# Mutating an antibody Fv against a DUF1492 protein

Our target was the DUF1492 domain-containing protein from Eubacteriales: MSDVIGTLERARTMELEISTQVEHIERLHRIANRAQNSSAYAQEVVNKLARLERQLNDDIDRMCDAKADALRYISYLSGEERSVIEGYYILAKSWQQLSYDLYMSERRVYMLRKSGLNKLLERFGGDFPGYGGISAAAR

Here was the starting Fv, numbered sequentially along each chain: VH: EVQLQQSGPELEKPGASVKISCKASGYTFTDYIMNWVKQSNGKSLEWIGNIYPGSGRTSYNQKFKGRATLTVDKSSSTAYMQLKSLTSEDSAVYYCARTGDFGPKFDYWGQGTTLTVSS VL: DIQMTQSPASLSASVGETVTITCRASKNVYNFFAWYQQKQGKSPQLLVYNANSLAEGVPSRFSGSGSGTQFSLKINSLQPEDFGSYYCQHFYRVPATFGGGTKLEIK

A model of the two together, with the target as the first chain:
Amino acid sequence: MSDVIGTLERARTMELEISTQVEHIERLHRIANRAQNSSAYAQEVVNKLARLERQLNDDIDRMCDAKADALRYISYLSGEERSVIEGYYILAKSWQQLSYDLYMSERRVYMLRKSGLNKLLERFGGDFPGYGGISAAAR
Amino acid sequence: EVQLQQSGPELEKPGASVKISCKASGYTFTDYIMNWVKQSNGKSLEWIGNIYPGSGRTSYNQKFKGRATLTVDKSSSTAYMQLKSLTSEDSAVYYCARTGDFGPKFDYWGQGTTLTVSS
Amino acid sequence: DIQMTQSPASLSASVGETVTITCRASKNVYNFFAWYQQKQGKSPQLLVYNANSLAEGVPSRFSGSGSGTQFSLKINSLQPEDFGSYYCQHFYRVPATFGGGTKLEIK
Repeated sequence: MSDVIGTLERARTMELEISTQVEHIERLHRIANRAQNSSAYAQEVVNKLARLERQLNDDIDRMCDAKADALRYISYLSGEERSVIEGYYILAKSWQQLSYDLYMSERRVYMLRKSGLNKLLERFGGDFPGYGGISAAAR
Repeated sequence: EVQLQQSGPELEKPGASVKISCKASGYTFTDYIMNWVKQSNGKSLEWIGNIYPGSGRTSYNQKFKGRATLTVDKSSSTAYMQLKSLTSEDSAVYYCARTGDFGPKFDYWGQGTTLTVSS
Repeated sequence: DIQMTQSPASLSASVGETVTITCRASKNVYNFFAWYQQKQGKSPQLLVYNANSLAEGVPSRFSGSGSGTQFSLKINSLQPEDFGSYYCQHFYRVPATFGGGTKLEIK
């Protein structure tokens, strides 16, 4: 049984989590640079950075796999529906960012999301309870 | 204004069937998923299943599959839940509830239909 | 099925107090999560959807938080009309399971 919604959500969640990890590692680099003058504390930070960077690389590999799985589903869509779904789940944009970037109202972005997700659910199945209404305006 | 009006109380015997209606108004009936929920003893809520009136597609809680049947009449904007092979454990209040916009949520509920199953 | 463990099962509080109700999902449900209020003899009413979005007409003293497996409903400065029962629900997988409920009673 396919898990379309979970695959899409996992890709988005991992992108957001990795972005946070990158920010934290960048802050630790600034701290290590300021303590460059050979303190035991500075060496401890450098050692921690090496461990965190190895962990981040593993997480990035898993994220790339998750995005590839999500893109396999997304490739069934085209046009504006694909732009909205890919922007949200692969690029981790907010609905407001999508509205701005695609020159669409938030209502239209929402309707394209609903239409796209429902097409994927119809094509690939799954046991998601479904989204709200698919208004005639979305067609 | 959105309104879900359910049929009145039902009294049945074990082994019988019942069909509860939920008439929708104030919105485009075929655009919104209709759900059915059981409330036992005024407390426990159980999702029974749903139906998309536009296509007739249904999903069921496995607990009720085979006994519950969800249908719609698009011309009257009415959803139905049929429950067969009744037992005393089916005595409960049954609600219809619409899945709303902007994410999954039950934004409007019917007033409830009391079913009493007694010998 | 995804289990929704809601606590506490009952809670007594006075007008003006702040209370928090929690709900734990047995599996990740992301933000496919809602809170409902049910007053005695009435149908449930939506309070919060998408974990932290207030439904239309719900006072700002209500707030939802959490994601994944841990969720909370906070009610600041309780009012007399807030007493009743509260339910959580997920919408990630069939069946869309509810929590066991929390009865909020006046002390």

All the structures and effects that follow were predicted by a structural model, and none was measured.

## Aspartate in place of heavy-chain Gly103, phenylalanine in place of light-chain Tyr30, aspartate in place of light-chain Tyr92

These mutations left the Fv a far weaker predicted binder, with no reliable placement on the target. Tyr30 had rested against target Glu9, while Tyr92 had hydrogen-bonded to target Asp3 and covered Ile5 and Gly6. Gly103 had only grazed target Tyr110. An aspartate near Asp3 could have traded attraction for repulsion, although we could not separate the three changes.

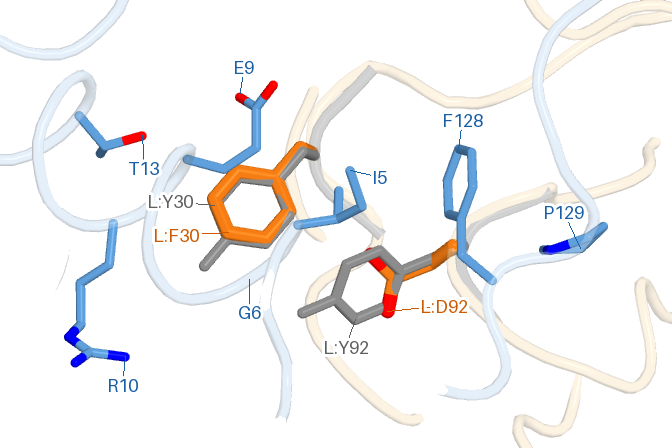
Light-chain Asp92 and Phe30 (orange) are overlaid on the parent's tyrosines (gray), near target Ile5, Gly6 and Glu9 (blue). Each close-up shows one of several predicted models, with close polar atoms joined by dashes; the text follows the consensus of the predictions, so the two can differ.

## Tyrosine in place of heavy-chain Asp101, lysine in place of light-chain Arg93

This candidate's engagement with the target likely faded sharply, and its position became uncertain. Asp101 had leaned on target Tyr110, and Arg93 had formed salt bridges with target Asp3 and Asp127. Notice that lysine kept the charge, but perhaps could not span two carboxylates as arginine's broad tip had. The bulky tyrosine may also have interfered.

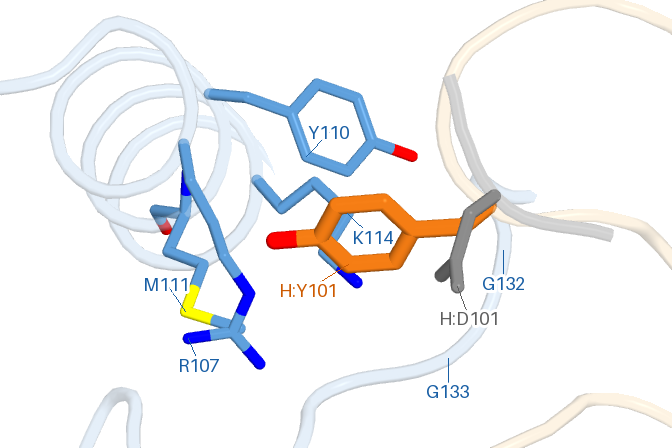
Heavy-chain Tyr101 is superimposed on the parent complex, near target Arg107, Tyr110 and Lys114.

## Aspartate in place of heavy-chain Thr99, tyrosine in place of heavy-chain Phe102, serine in place of light-chain Phe91

The predicted change in binding was a large decrease. Thr99 had sat against target Gly132, Phe102 had held target Tyr110 through packing and a backbone hydrogen bond, and Phe91 had brushed target Phe128 and Pro129. With no dependable new structure, we could only suspect the cost of burying a charge or of removing a supporting ring.

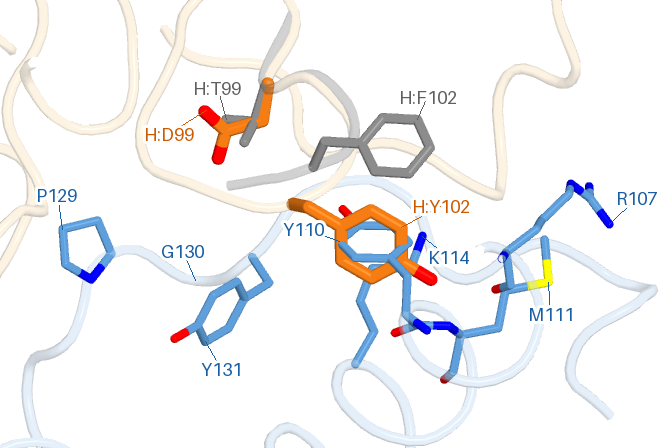
Heavy-chain Tyr102 and Asp99 are laid over the parent complex, with target Arg107, Tyr110 and Tyr131.

## Tyrosine in place of heavy-chain Arg57, isoleucine in place of both heavy-chain Phe102 and light-chain Val94

This combination left us with a much weaker binder in the prediction, and no convincing complex. Tyrosine could not reproduce Arg57's salt bridge with target Glu122, and isoleucine offered target Tyr110 no aromatic face. Val94 had fitted against target Asp127 and Pro129, where extra bulk might have strained its backbone hydrogen bond to Asp127.

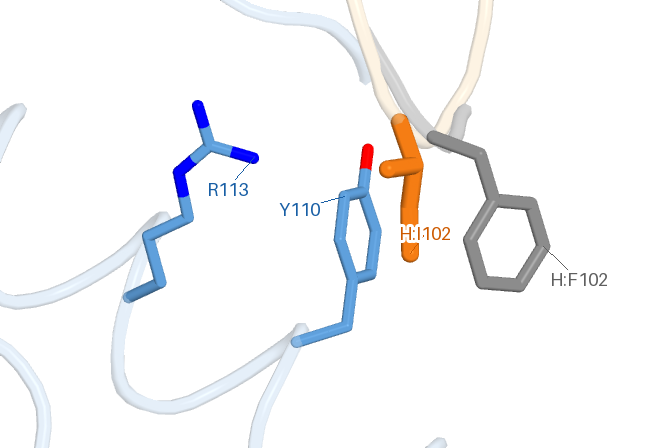
Heavy-chain Ile102 is overlaid on the parent complex beside target Tyr110 and Arg113.

## Histidine in place of heavy-chain Thr99, isoleucine in place of heavy-chain Pro104

Engagement likely fell steeply here, and the Fv could not be placed with confidence. Within CDR-H3, Thr99 had met target Gly132 and Pro104 had met target Tyr131. Larger side chains may have crowded that target loop, and losing proline's ring may have loosened CDR-H3 itself.

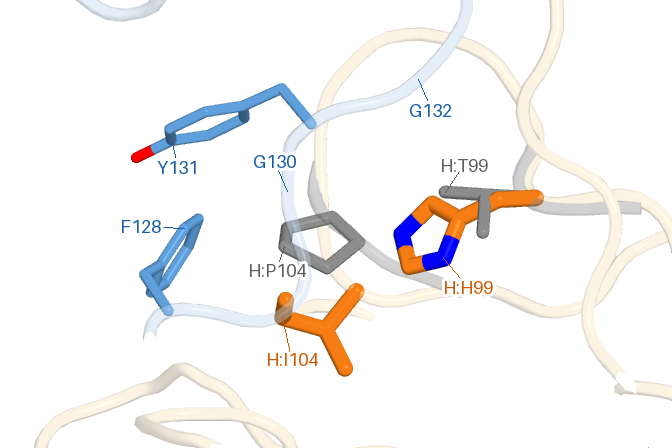
Heavy-chain His99 and Ile104 are superimposed on the parent complex, near target Phe128, Tyr131 and Gly132.

## Threonine in place of heavy-chain Ile33, tyrosine in place of both heavy-chain Phe102 and light-chain Phe32

The computed change in binding was an increase, and this candidate replaced the starting Fv as the parent sequence. Consider the two added hydroxyls. Tyr102 kept the contacts with target Tyr110 and gained packing and a hydrogen bond with target Arg107. Light-chain Tyr32 stayed against target Ile5, Glu9 and Phe128, gave up Tyr131, and hydrogen-bonded to Glu9.

There were costs: Thr33 lost isoleucine's packing against target Gly130, only skimming Tyr131 and Gly132, and heavy-chain Asp101 came away from target Tyr110. Adding polar bonds while keeping the rings plausibly outweighed those losses, but no mutation was tested alone.

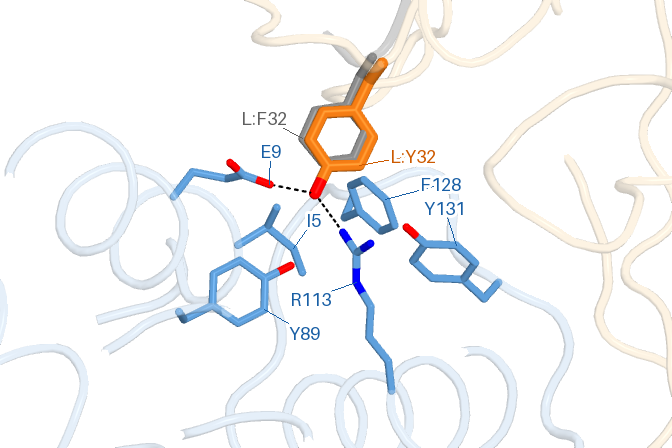
Tyrosine in place of light-chain Phe32 is shown among target Ile5, Glu9, Tyr89, Arg113 and Phe128.

## Lysine in place of heavy-chain Tyr52, valine in place of light-chain Phe91

This pair left the Fv a weaker predicted binder than its new parent. Tyr52 had lain against target Gly133, whereas lysine reached target Glu122 and hydrogen-bonded to the Gly126 backbone. Val91, like the phenylalanine before it, made little contact.

The Fv also shifted. Heavy-chain Ser59 gained a hydrogen bond to target Asp127, but salt bridges disappeared from heavy-chain Arg57 to target Glu122, heavy-chain Asp101 to target Arg107, and light-chain Arg93 to target Asp127. The local gains apparently did not repay those wider losses.

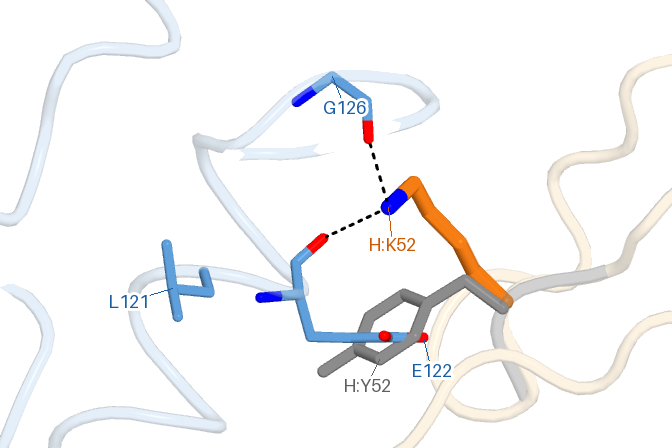
Heavy-chain Lys52 appears near target Leu121, Glu122 and Gly126, with the parent laid onto the new pose.

## Asparagine in place of heavy-chain Asp31, tyrosine in place of light-chain Phe91

This candidate's hold on the target likely weakened greatly, and no trustworthy arrangement emerged. Both original residues had made only glancing contacts, Asp31 around target Lys114 and Gly132 to Ile134, and Phe91 along target Phe128 to Gly130. Those contacts did not explain so large a loss.

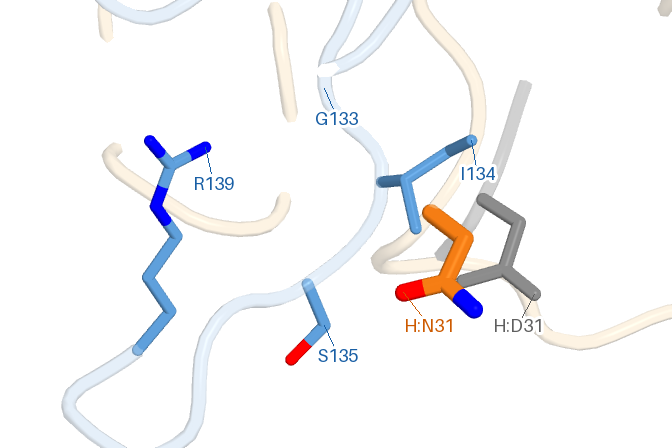
Asparagine in place of heavy-chain Asp31 is shown with target Gly133, Ile134 and Arg139.

## Phenylalanine in place of Tyr30, tyrosine in place of Phe91, aspartate in place of Arg93, all light-chain

Predicted binding showed a steep decrease, with no settled complex. Tyr30 had contacted target Glu9, and Phe91 had hardly reached the target. Recall, though, that Arg93 had bridged target Asp3 and Asp127. Putting a negative charge between them was a plausible cause, though not an isolated one.

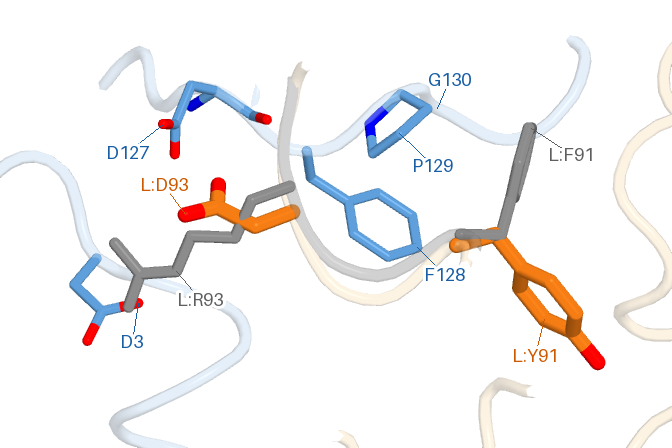
Light-chain Asp93 and Tyr91 are overlaid on the parent complex, with target Asp3, Asp127 and Phe128.

## Methionine in place of heavy-chain Asn50, histidine in place of heavy-chain Tyr102, phenylalanine in place of light-chain Tyr92

These changes left a binder expected to be far weaker, and its orientation was unresolved. Methionine could not replace Asn50's hydrogen bond to the target's Pro129 backbone, and histidine may have been too short to reach target Arg107 as Tyr102 had. Phenylalanine could in principle have kept Tyr92's packing against target Ile5 and Gly6.

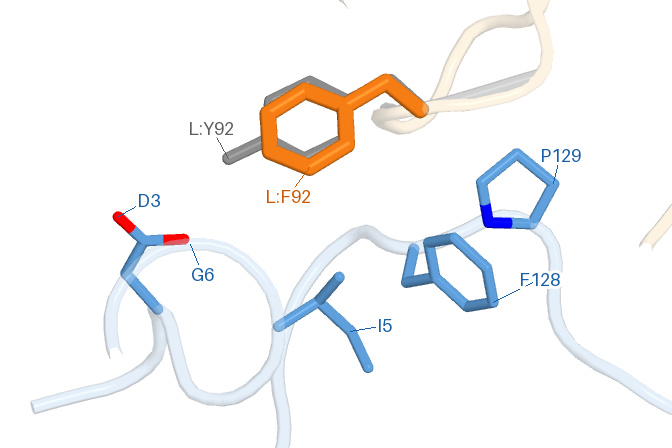
Light-chain Phe92 is laid over the parent complex beside target Asp3, Ile5 and Gly6.

## Tyrosine in place of heavy-chain Asp31, methionine in place of heavy-chain Tyr102

This candidate's engagement likely faded. Tyr31 remained marginal, much like the aspartate, near target Lys114, Gly133 and Ile134. Met102 still lay against target Tyr110, but lost the backbone hydrogen bond to it, along with the packing and hydrogen bond to target Arg107. That suggested hydrophobic bulk did only part of tyrosine's job.

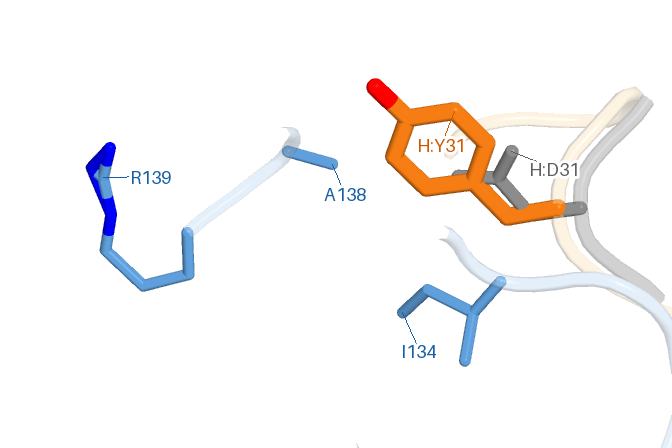
Tyrosine in place of heavy-chain Asp31 is shown near target Ile134, Ala138 and Arg139.

## Histidine in place of heavy-chain Tyr102, phenylalanine in place of light-chain Tyr32, serine in place of light-chain Phe91

The modelled effect on binding was a large decrease, without a credible bound structure. Both recently acquired tyrosines were gone, and with them perhaps the hydrogen bonds to target Arg107 and Glu9. Phe91 had scarcely met the target, but shrinking it to a polar serine may have unsettled CDR-L3.

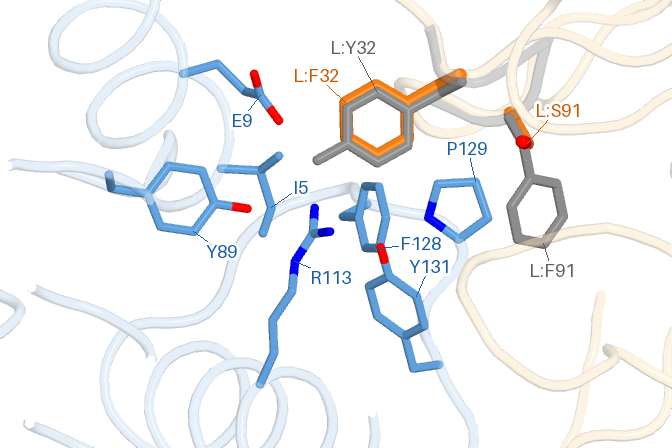
Light-chain Phe32 and Ser91 are superimposed on the parent complex, near target Glu9, Phe128 and Pro129.

## Serine in place of heavy-chain Thr33, phenylalanine in place of light-chain Tyr32, isoleucine in place of light-chain Phe91

This set left the Fv a much poorer predicted binder, with no clear position on the target. Thr33 and Phe91 had touched it only lightly, so the obvious casualty was Tyr32's hydrogen bond to target Glu9. Yet the starting Fv had formed a modelled complex with Phe32, so that was probably not the whole explanation.

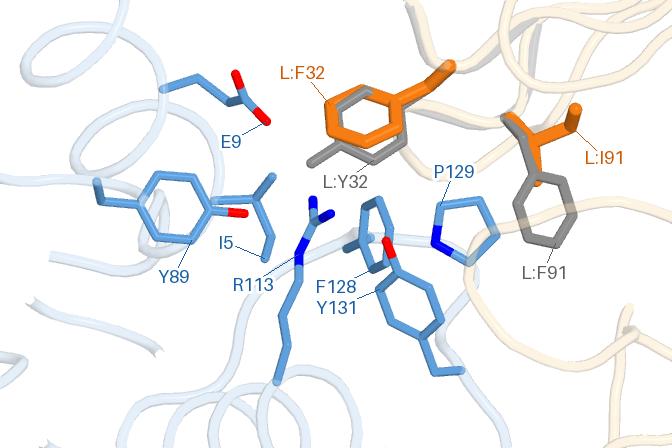
Light-chain Phe32 and Ile91 are overlaid on the parent complex, with target Ile5, Glu9 and Phe128.

## Isoleucine in place of heavy-chain Lys105, valine in place of light-chain Phe91

Engagement likely intensified, and this candidate became the parent sequence. Neither Lys105 nor its replacement made lasting contact with the target, and Val91 only brushed target Phe128 and Pro129. The new packing appeared elsewhere: heavy-chain Asp101 met target Met111, and heavy-chain Pro104 met target Phe128.

We could infer an indirect effect, perhaps a resettling of CDR-H3. Remember that Val91 had also accompanied heavy-chain Lys52 in a predicted loss, so valine by itself was no guarantee.

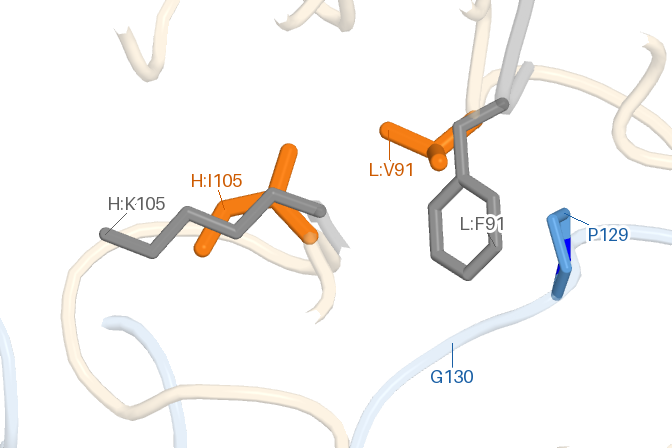
Light-chain Val91 and heavy-chain Ile105 are shown with target Pro129 and Gly130.

## Phenylalanine in place of heavy-chain Tyr102, methionine in place of heavy-chain Pro104, serine in place of light-chain Tyr30

The expected change in binding was a large decrease, and the complex was no longer well defined. Phenylalanine lacked the hydroxyl for target Arg107, and serine lacked the ring that had covered target Glu9. Flexible methionine replaced a proline nestled against target Phe128, Gly130 and Tyr131. Any of these could have contributed.

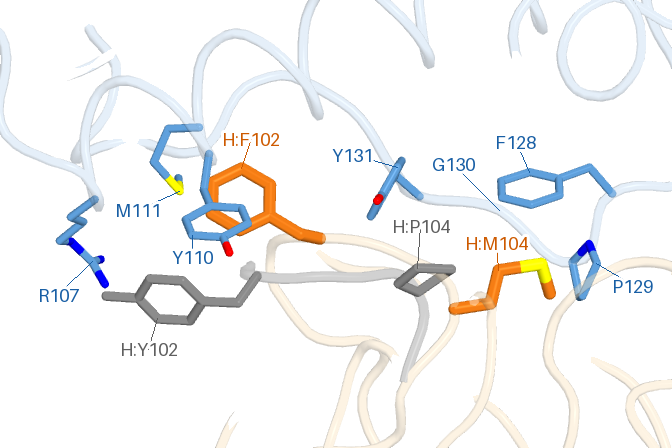
Heavy-chain Met104 and Phe102 are laid over the parent complex, near target Arg107, Tyr110, Phe128 and Tyr131.

## The resulting design and what the target favored

The best design carried heavy-chain Thr33, Tyr102 and Ile105 with light-chain Tyr32 and Val91. It was predicted to bind far better than the start, with moderate confidence in its interface.

Its sequence was: VH: EVQLQQSGPELEKPGASVKISCKASGYTFTDYTMNWVKQSNGKSLEWIGNIYPGSGRTSYNQKFKGRATLTVDKSSSTAYMQLKSLTSEDSAVYYCARTGDYGPIFDYWGQGTTLTVSS VL: DIQMTQSPASLSASVGETVTITCRASKNVYNYFAWYQQKQGKSPQLLVYNANSLAEGVPSRFSGSGSGTQFSLKINSLQPEDFGSYYCQHVYRVPATFGGGTKLEIK

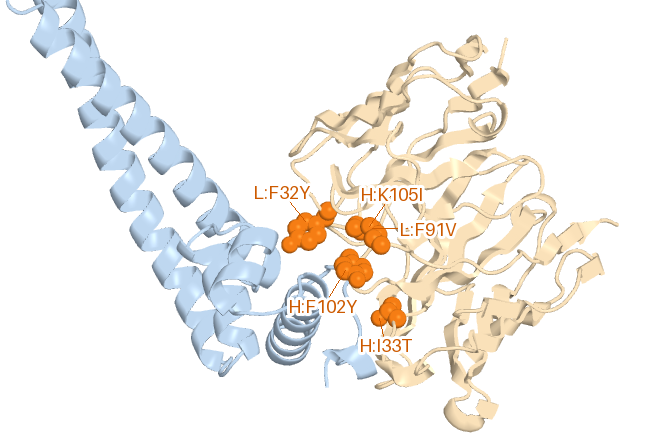
The whole final complex shows the target in pale blue, the binder in pale orange and the mutated side chains as orange spheres.

So what did the predictions favor? First, they favored tyrosines that both packed and hydrogen-bonded. Heavy-chain Tyr102 lay against target Arg107 and Tyr110 and bonded to Arg107. Light-chain Tyr32 covered target Ile5 and Phe128 and bonded to Glu9, Tyr89 and Arg113. Light-chain Tyr30 and Tyr92 added packing against target Glu9 and Ile5.

Second, they favored complementary charges: light-chain Arg93 with target Asp3 and Asp127, heavy-chain Asp101 with target Arg107 and Lys114, and heavy-chain Asp31 with target Arg139.

Third, they favored mostly compact side chains along the target loop from Asp127 to Gly133: heavy-chain Thr33, Thr99 and Pro104 and light-chain Val94 and Ala96, flanked by heavy-chain Tyr52. Heavy-chain Ile105 and light-chain Val91 appeared to help as a pair, with little direct contact.

The predictions argued against disturbing those charge pairs, replacing the tyrosines, or crowding that loop. Because every candidate combined mutations, each of those warnings applied more firmly to the combinations than to any single residue.